# Changes to a minibinder against the exodeoxyribonuclease 7 small subunit

The target is the exodeoxyribonuclease 7 small subunit from Candidatus Egerieicola.

Target sequence: MAQKKVSLEENLQTLETLVDQLEQGQLGLNESLELYQKGVKLVQSCEKQITQAKLKVTQISAQAEPESALPEGGEQG

Starting binder: SNVRKIRRLLAKLLKIRLKILKTKIADLNIMANGGGGEAAAEEEEILEELEELLEEAMEELMELIKEEEEEQ

Predicted complex (target, then binder):
Amino acid sequence: MAQKKVSLEENLQTLETLVDQLEQGQLGLNESLELYQKGVKLVQSCEKQITQAKLKVTQISAQAEPESALPEGGEQG
Amino acid sequence: SNVRKIRRLLAKLLKIRLKILKTKIADLNIMANGGGGEAAAEEEEILEELEELLEEAMEELMELIKEEEEEQ
């Protein structure tokens, strides 16, 4: 079963598309605000992804390796 | 009405937020390479300027929305 995970780059591309739609679209006020709110939610998702990546970088730099460190995967069989 | 101006300003707000995200990603890459010093300071200055632009744009948006509500 394939698990779909939206990458940070994909989220950034979607944000660029939302900006284009706001600039070029002939949206009413309510629809424009809804599109903006969708963009803000994507920004929040990107912030979480960046924070997670930052934590990994910080952990690698400060890492004290336990003897039984295990590889971590997000996969399920 | 100010709907067109509001729409363009919403787009500007997302553009600023997008640039902030890209700058944070650049800062993360610098951090991952053990960086600091001049490159990190440059990214910090960019973030400060972008946050100021974001605040200014939000203030303008609030004024345009308030004007639109008063016209209604």
């Amino acid at each position: 079963m394939a698990q779909k995970k939206v990458s940070l780059e994909e989220n950034l591309q979607t944000l660029e598309t939302l900006v284009d739609q706001l600039e070029q679209g002939q949206l009413g006020l309510n629809e424009s605000l809804e599109l903006y709110q969708k963009g803000v939610k994507l920004v929040q998702s990107c912030e979480k992804q960046i924070t997670q990546a930052k934590l990994k970088v910080t952990q690698i730099s400060a890492q004290a390796e336990p003897e039984s460190a295990l590889p971590e995967g997000g996969e399920q069989g | 009405s100010n709907v067109r101006k509001i729409r363009r300003l919403l787009a500007k707000l997302l553009k600023i937020r997008l640039k902030i995200l890209k700058t944070k990603i650049a800062d993360l890459n610098i951090m991952a390479n053990g960086g600091g010093g001049e490159a990190a300071a440059e990214e910090e200055e960019i973030l400060e300027e972008l946050e100021e632009l974001l605040e200014e744009a939000m203030e303008e948006l609030m004024e345009l929305i308030k004007e639109e509500e008063e016209e209604q």

All structures and outcomes here are computational predictions, with no experimental measurement behind them.

## 1. L14Y and K22M

In the binder's first helix, Leu14 rests against target Val19, Tyr36 and Gly39, while Lys22 forms a salt bridge with target Glu16. Predicted binding is greatly reduced relative to the start. Tyr14 adds hydrogen bonds to the target backbone, but Met22 loses the salt bridge and only grazes target Leu12. Crowding by the ring, the lost charge pair or both may be responsible.

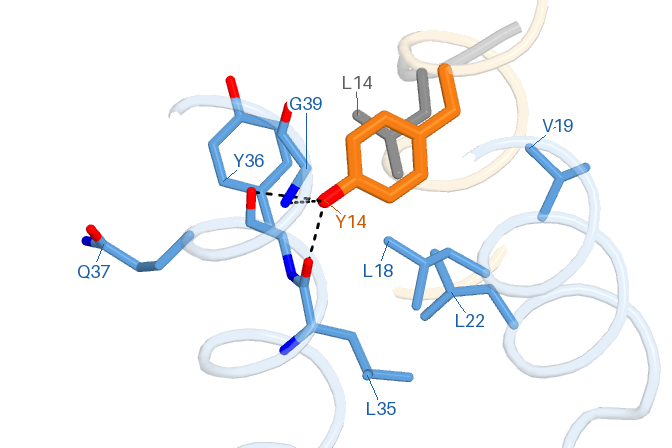
L14Y near target Val19, Leu22, Tyr36 and Gly39, with the old side chain gray, the new one orange and target residues blue. Each close-up shows one of several predicted models, with close polar atoms joined by dashes; the description keeps to bonds found in a majority of the models.

## 2. L14R and M31A

Binder Leu14, beside target Val19 and Tyr36, becomes arginine, and Met31, further along the helix against target Lys54 and Val57, becomes alanine. Predicted binding is sharply reduced. No reliable bound arrangement emerges, so contacts cannot be read, though burying a charge at the nonpolar Leu14 site is a plausible cost.

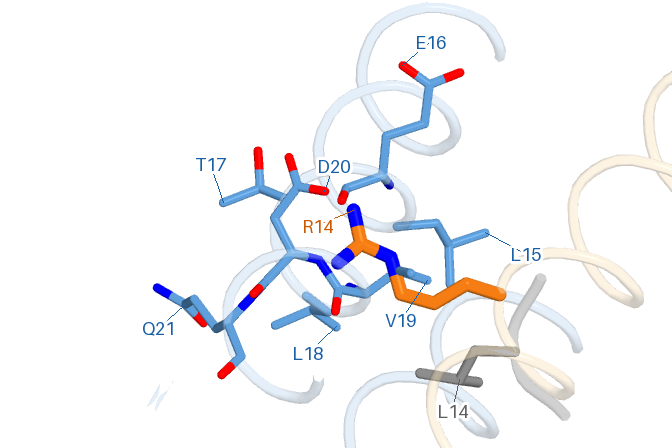
L14R overlaid on the earlier design's pose, near target Leu15, Leu18 and Val19.

## 3. L10F and L13I

Both first-helix leucines touch target Tyr36, and Leu10 also meets target Ser32 and Leu33. This candidate leaves predicted binding essentially unchanged, so the start remains the current lead. Phe10 and Ile13 keep those partners, and Phe10 also reaches target Leu22. The patch seems to accept other hydrophobic shapes.

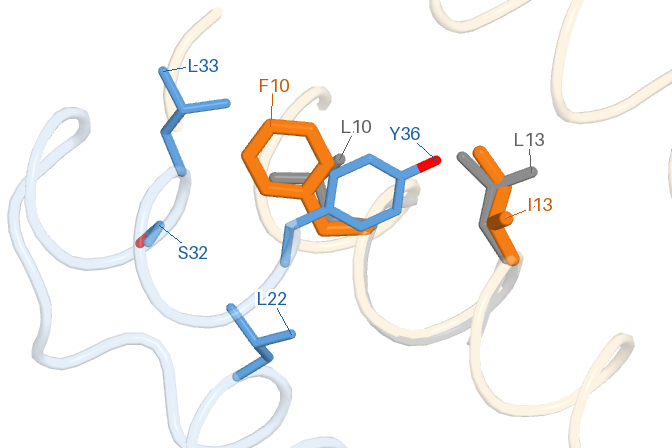
L10F and L13I beside target Leu22, Ser32, Leu33 and Tyr36.

## 4. L10Q and K22Y

Glutamine replaces binder Leu10 next to target Ser32, Leu33 and Tyr36, and tyrosine replaces the lysine paired with target Glu16. Predicted binding is improved, and this candidate becomes the current lead.

Gln10 trades target Leu33 for Leu22 and hydrogen-bonds to the side chain and backbone of target Ser32. Tyr22 hydrogen-bonds to target Glu16 and lies against target Leu12. Each combines packing with a satisfied polar group, which probably helps, but their contributions cannot be separated.

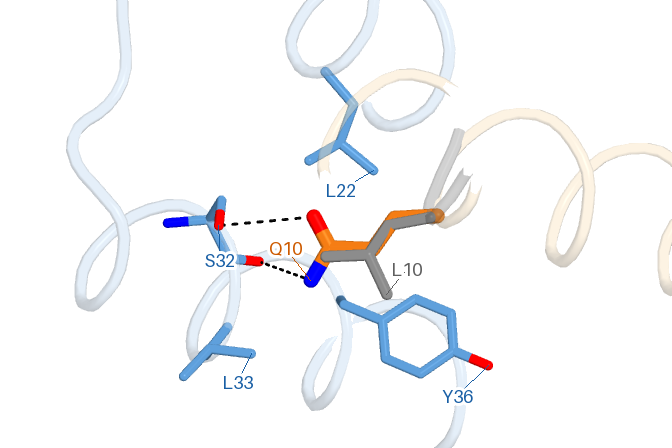
L10Q among target Leu22, Ser32, Leu33 and Tyr36.

## 5. R7H and L61R

Binder Arg7, in the first helix, hydrogen-bonds to the backbone of a target loop at Gly25 and Leu27. Leu61, in the second helix, touches target Tyr36. With both replaced, predicted binding is greatly reduced. The complex is too uncertain to interpret, but histidine may lack the reach for the loop, and arginine may suit the Leu61 site poorly.

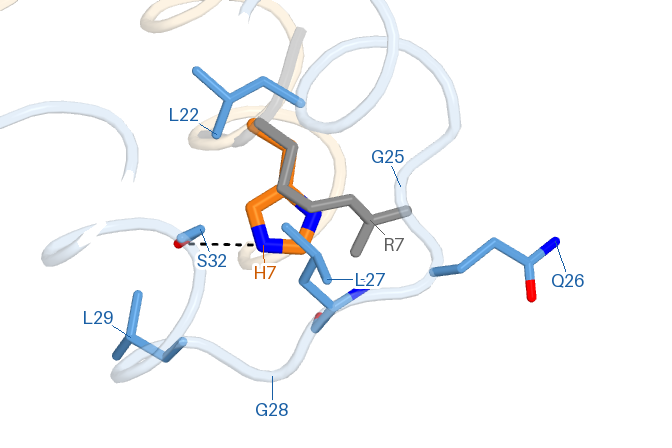
R7H by target Gly25, Gln26, Leu27 and Ser32.

## 6. L61K and E69R

On the binder's second helix, Leu61 contacts target Tyr36, while Glu69 only brushes target Leu29. The pair leaves predicted binding much reduced. Neither new residue keeps a consistent target contact, and binder Gln10 loses its bond to the backbone of target Ser32. Leucine at 61 may support the neighboring interface.

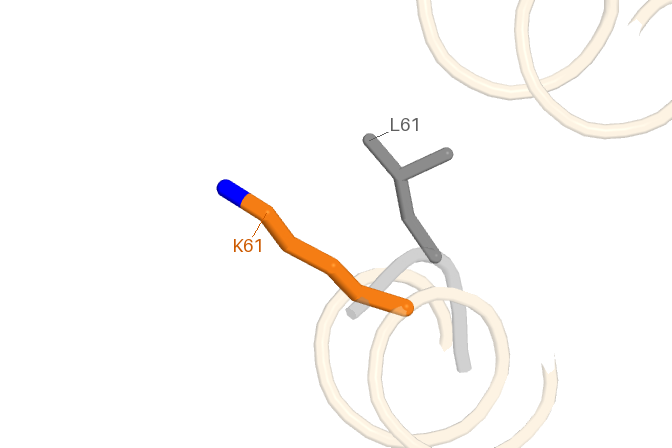
L61K with the old binder overlaid on the new pose and no target residue near enough to draw.

## 7. L13V and L21Y

Binder Leu13 touches target Tyr36, and Leu21, midway along the first helix, nestles among target Leu12, Val43, Cys46, Glu47 and Ile50. Predicted binding is strongly reduced. Both replacements keep those partners, and Tyr21 adds a hydrogen bond to the backbone of target Val43. However, binder Lys24 loses its salt bridge and binder Ile25 leaves target Ile50, suggesting that the ring displaces its neighbors.

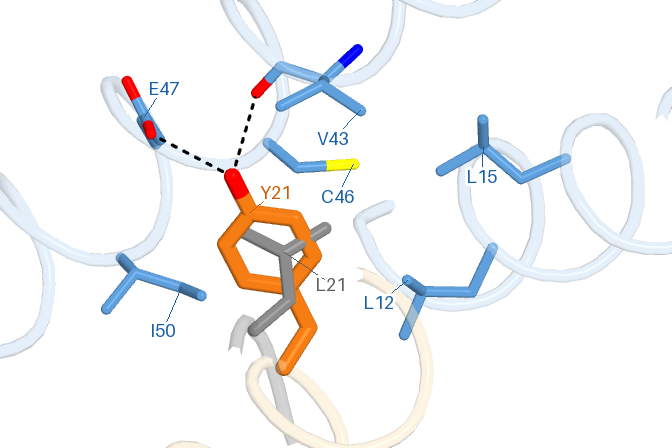
L21Y among target Leu12, Val43, Cys46, Glu47 and Ile50.

## 8. I65L and E68R

Late in the binder's second helix, Ile65 meets target Leu33 and Glu68 meets target Leu29. Here predicted binding is reduced. Arg68 retains its partner, Leu65 has no lasting contact, and binder Gln10 loses its bond to the target backbone. A small shift in local packing could explain this, with either change responsible.

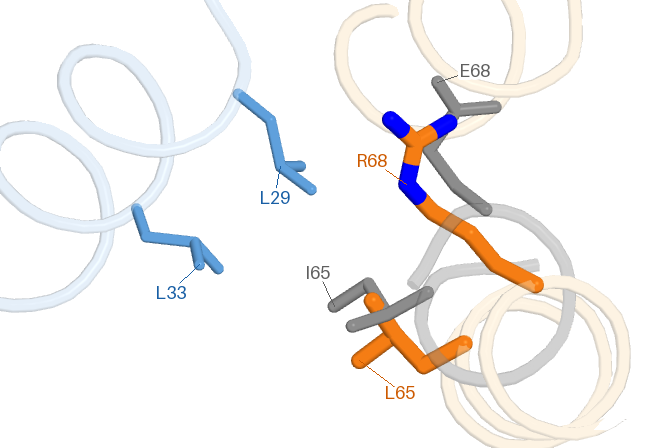
E68R and I65L near target Leu29 and Leu33.

## 9. L13A and L28V

Two first-helix leucines shrink: Leu13, against target Tyr36, and Leu28, against target Ala53, Lys54 and Val57. The result is improved predicted binding, and both changes join L10Q and K22Y in the current lead.

Ala13 still touches target Tyr36, which now also meets binder Met58. Val28 keeps target Ala53 and Lys54 but gives up Val57. Smaller side chains may let the helices settle together, though neither change is tested alone.

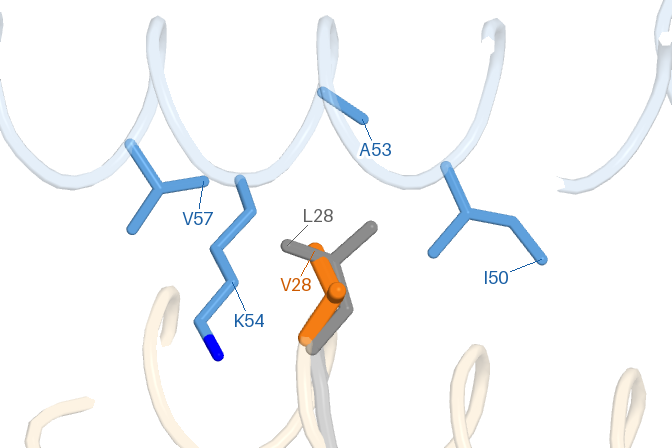
L28V beside target Ile50, Ala53, Lys54 and Val57.

## 10. A11F and L61H

Binder Ala11, in the first helix, faces target Glu23, and Leu61 rests on target Tyr36. Predicted binding is greatly reduced. Phe11 adds target Val19 and His61 keeps its partner, but the salt bridge from binder Lys15 to target Glu23 disappears, as does Gln10's bond to the target backbone. Bulk at 11 or polarity at 61 could be the cause.

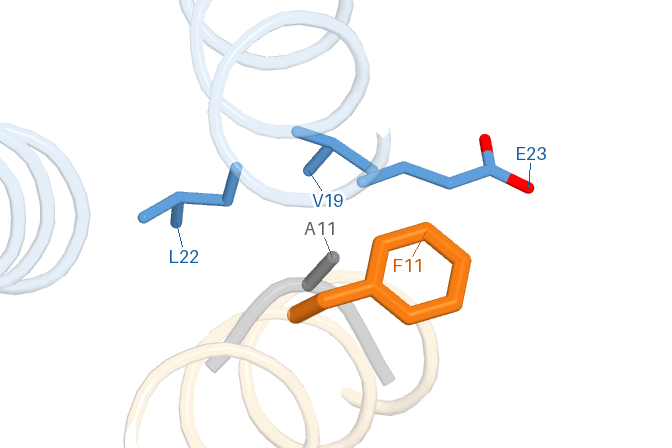
A11F near target Val19, Leu22 and Glu23.

## 11. M31I and L64A

Binder Met31 touches target Lys54, whereas second-helix Leu64 has no regular target partner. Predicted binding is about the same, and neither change is kept. Ile31 adds target Val57 and Ala64 stays out of contact, so extra packing at this end appears to offer little.

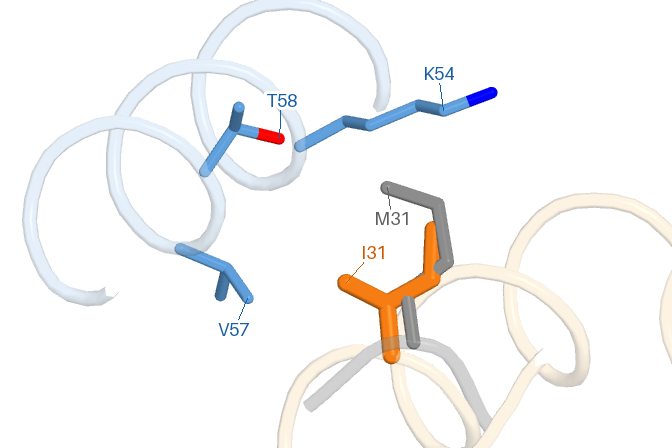
M31I beside target Lys54, Val57 and Thr58.

## 12. I6T and R7N

Early in the first helix, Ile6 leans on target Leu29, and Arg7 hydrogen-bonds to the target backbone at Leu22, Gly25 and Leu27. This candidate shows sharply reduced predicted binding. Thr6 scarcely reaches its partner, and Asn7 bonds to the target backbone at Gln26 and Leu27. The shorter residues probably cannot reproduce the original hold on the loop.

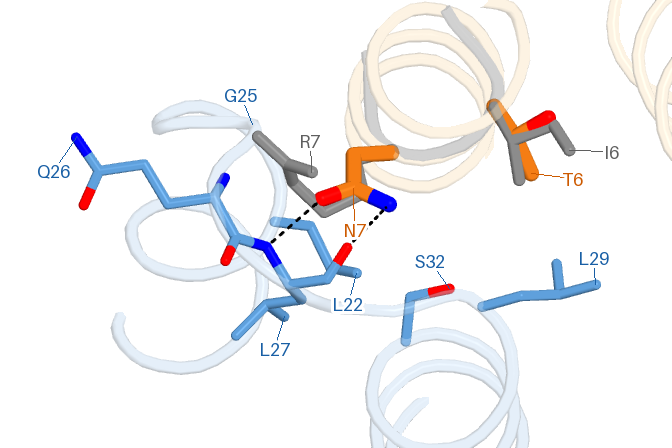
R7N and I6T by target Gly25, Gln26, Leu27 and Leu29.

## 13. K24R and M58P

First-helix Lys24 pairs with target Glu47 and touches target Ile50, while second-helix Met58 meets target Tyr36. Predicted binding is heavily reduced. Arg24 keeps the packing but loses the salt bridge, and Pro58 has no stable contact. Proline lacks the backbone amide hydrogen a helix needs, so distortion of the binder is a likely contributor.

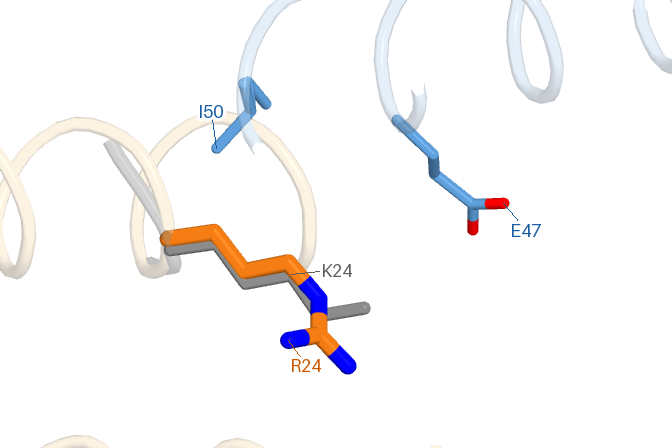
K24R near target Glu47 and Ile50.

## 14. K24E and V28N

Binder Lys24, the partner of target Glu47, reverses charge, and Val28, against target Ala53 and Lys54, turns polar. Together they leave predicted binding reduced. Glu24 sits near the like-charged target Glu47, and Asn28 loses target Ala53. Repulsion and poorer nonpolar packing may both contribute.

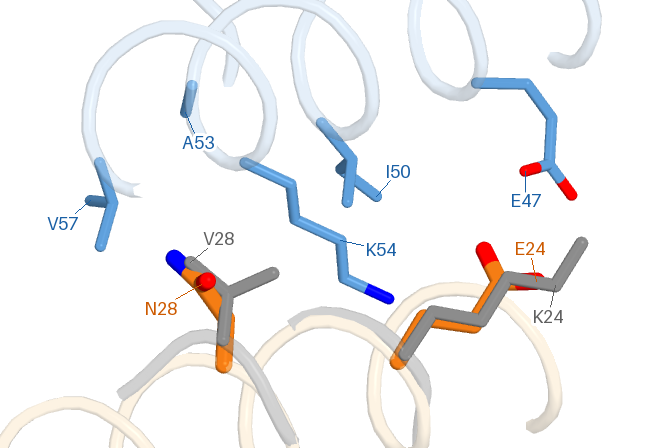
V28N and K24E beside target Glu47, Ile50, Ala53 and Lys54.

## 15. L18I and E68Y

First-helix Leu18 lies against target Leu15 and Glu16, and binder Glu68 against target Leu29. Predicted binding is effectively unchanged, and the current lead stands. Both replacements keep these partners, suggesting some freedom of shape. Binder Ile65 loses target Leu33 without evident cost, so that loss alone is unlikely to explain candidate 8.

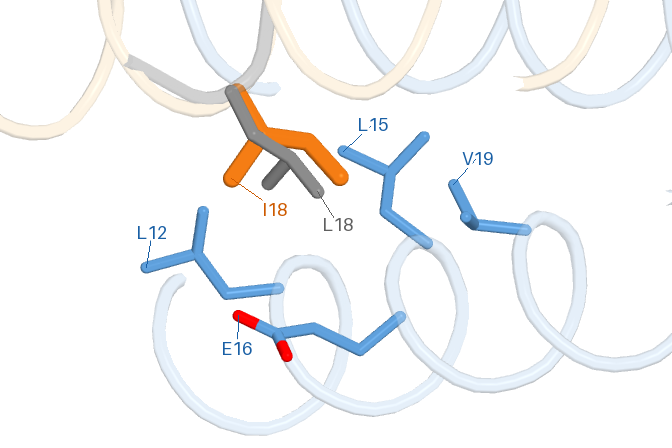
L18I among target Leu12, Leu15, Glu16 and Val19.

## 16. R17N and E60Q

First-helix Arg17 touches target Val43, while second-helix Glu60 makes no sustained contact. With predicted binding nearly unchanged, neither change is carried forward. Asn17 still reaches target Val43 and Gln60 stays clear, so the original charges seem dispensable as a pair.

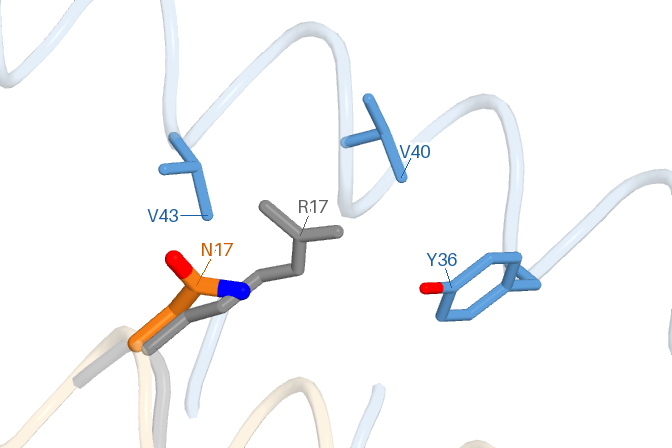
R17N near target Tyr36, Val40 and Val43.

## 17. A11L and K15Y

Binder Ala11 adjoins target Glu23. One turn along, Lys15 forms a salt bridge with that glutamate and touches target Val19. Predicted binding is greatly reduced. Leu11 gains target Val19 and Leu22, but Tyr15 loses the salt bridge and binder Arg7 loses its bond to target Gly25. As in candidate 10, a larger residue at 11 accompanies a broken charge pair, and either may matter.

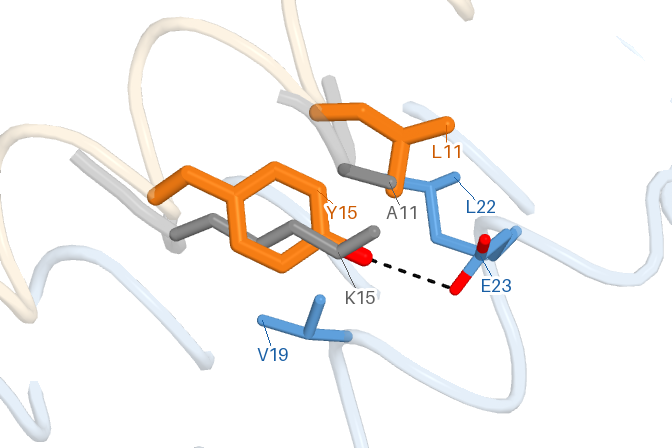
A11L and K15Y beside target Val19, Leu22 and Glu23.

## 18. Y22R and I46R

Binder Tyr22 contacts target Leu12 and Glu16, and second-helix Ile46 has no consistent target partner. Predicted binding comes out roughly unchanged, so the current lead stays. Arg46 remains unengaged, while Arg22 forms a salt bridge with target Glu16 that may offset the lost ring packing.

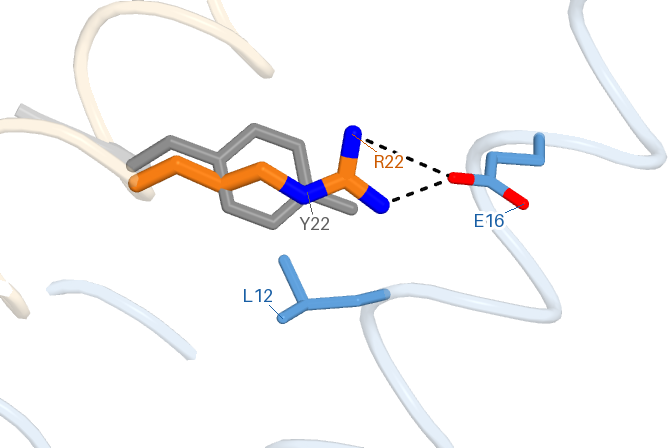
Y22R near target Leu12 and Glu16.

## 19. L21F and E69R

Binder Leu21 sits among target Leu12, Val43, Cys46, Glu47 and Ile50, while Glu69 skims target Leu29 and Leu33. Predicted binding is reduced. Arg69 stays marginal, Phe21 exchanges target Val43 for Leu8, and binder Tyr22 loses its hydrogen bond to target Glu16. As with tyrosine, a ring at 21 seems to unsettle nearby contacts.

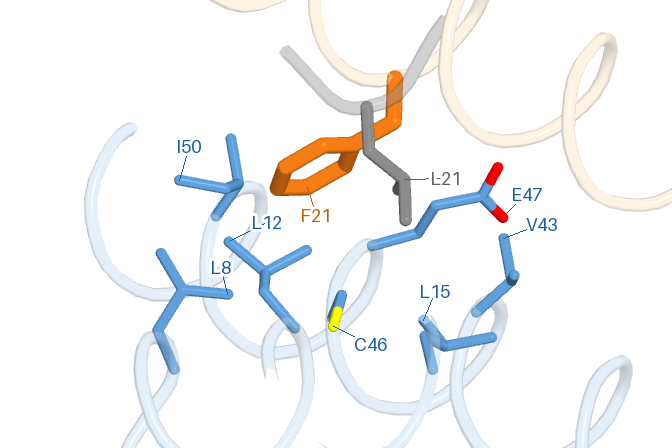
L21F among target Leu8, Leu12, Val43, Cys46 and Ile50.

## The final design and what the target favors

Candidate 9, carrying L10Q, L13A, K22Y and L28V, is the best overall, with improved predicted binding over the start and a confidently modelled interface.

Final binder: SNVRKIRRLQAKALKIRLKILYTKIADVNIMANGGGGEAAAEEEEILEELEELLEEAMEELMELIKEEEEEQ

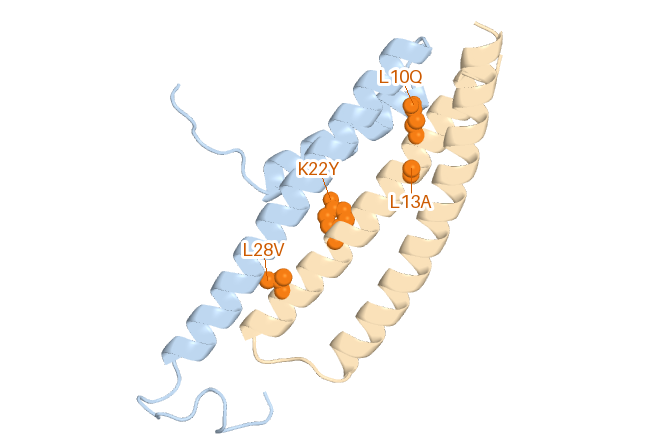
The final complex, with the target pale blue, the binder pale orange and side chains that differ from the start as orange spheres.

The predictions favor a first helix that lays aliphatic side chains along the target's helices at binder positions 14, 18, 21 and 25, with leucine preferred at 14 and 21. Polar residues flank this strip: Arg7 reaches the target's loop backbone, Gln10 bonds to target Ser32, and Lys15 and Lys24 pair with target Glu23 and Glu47. Either tyrosine or arginine at 22 can serve target Glu16. Compact residues suit binder positions 11, 13 and 28, and the second helix appears to help through nonpolar Leu61 against target Tyr36.

The predictions disfavor rings at binder positions 14 and 21, charge at 14, bulk at 11, shorter residues at 7, polar or charged residues at 61, an acid at 24 and proline within the second helix. Each of these appears only alongside another change, so the individual preferences remain inferences. Added contacts tend not to improve predicted binding when they come at the expense of neighboring hydrogen bonds and salt bridges.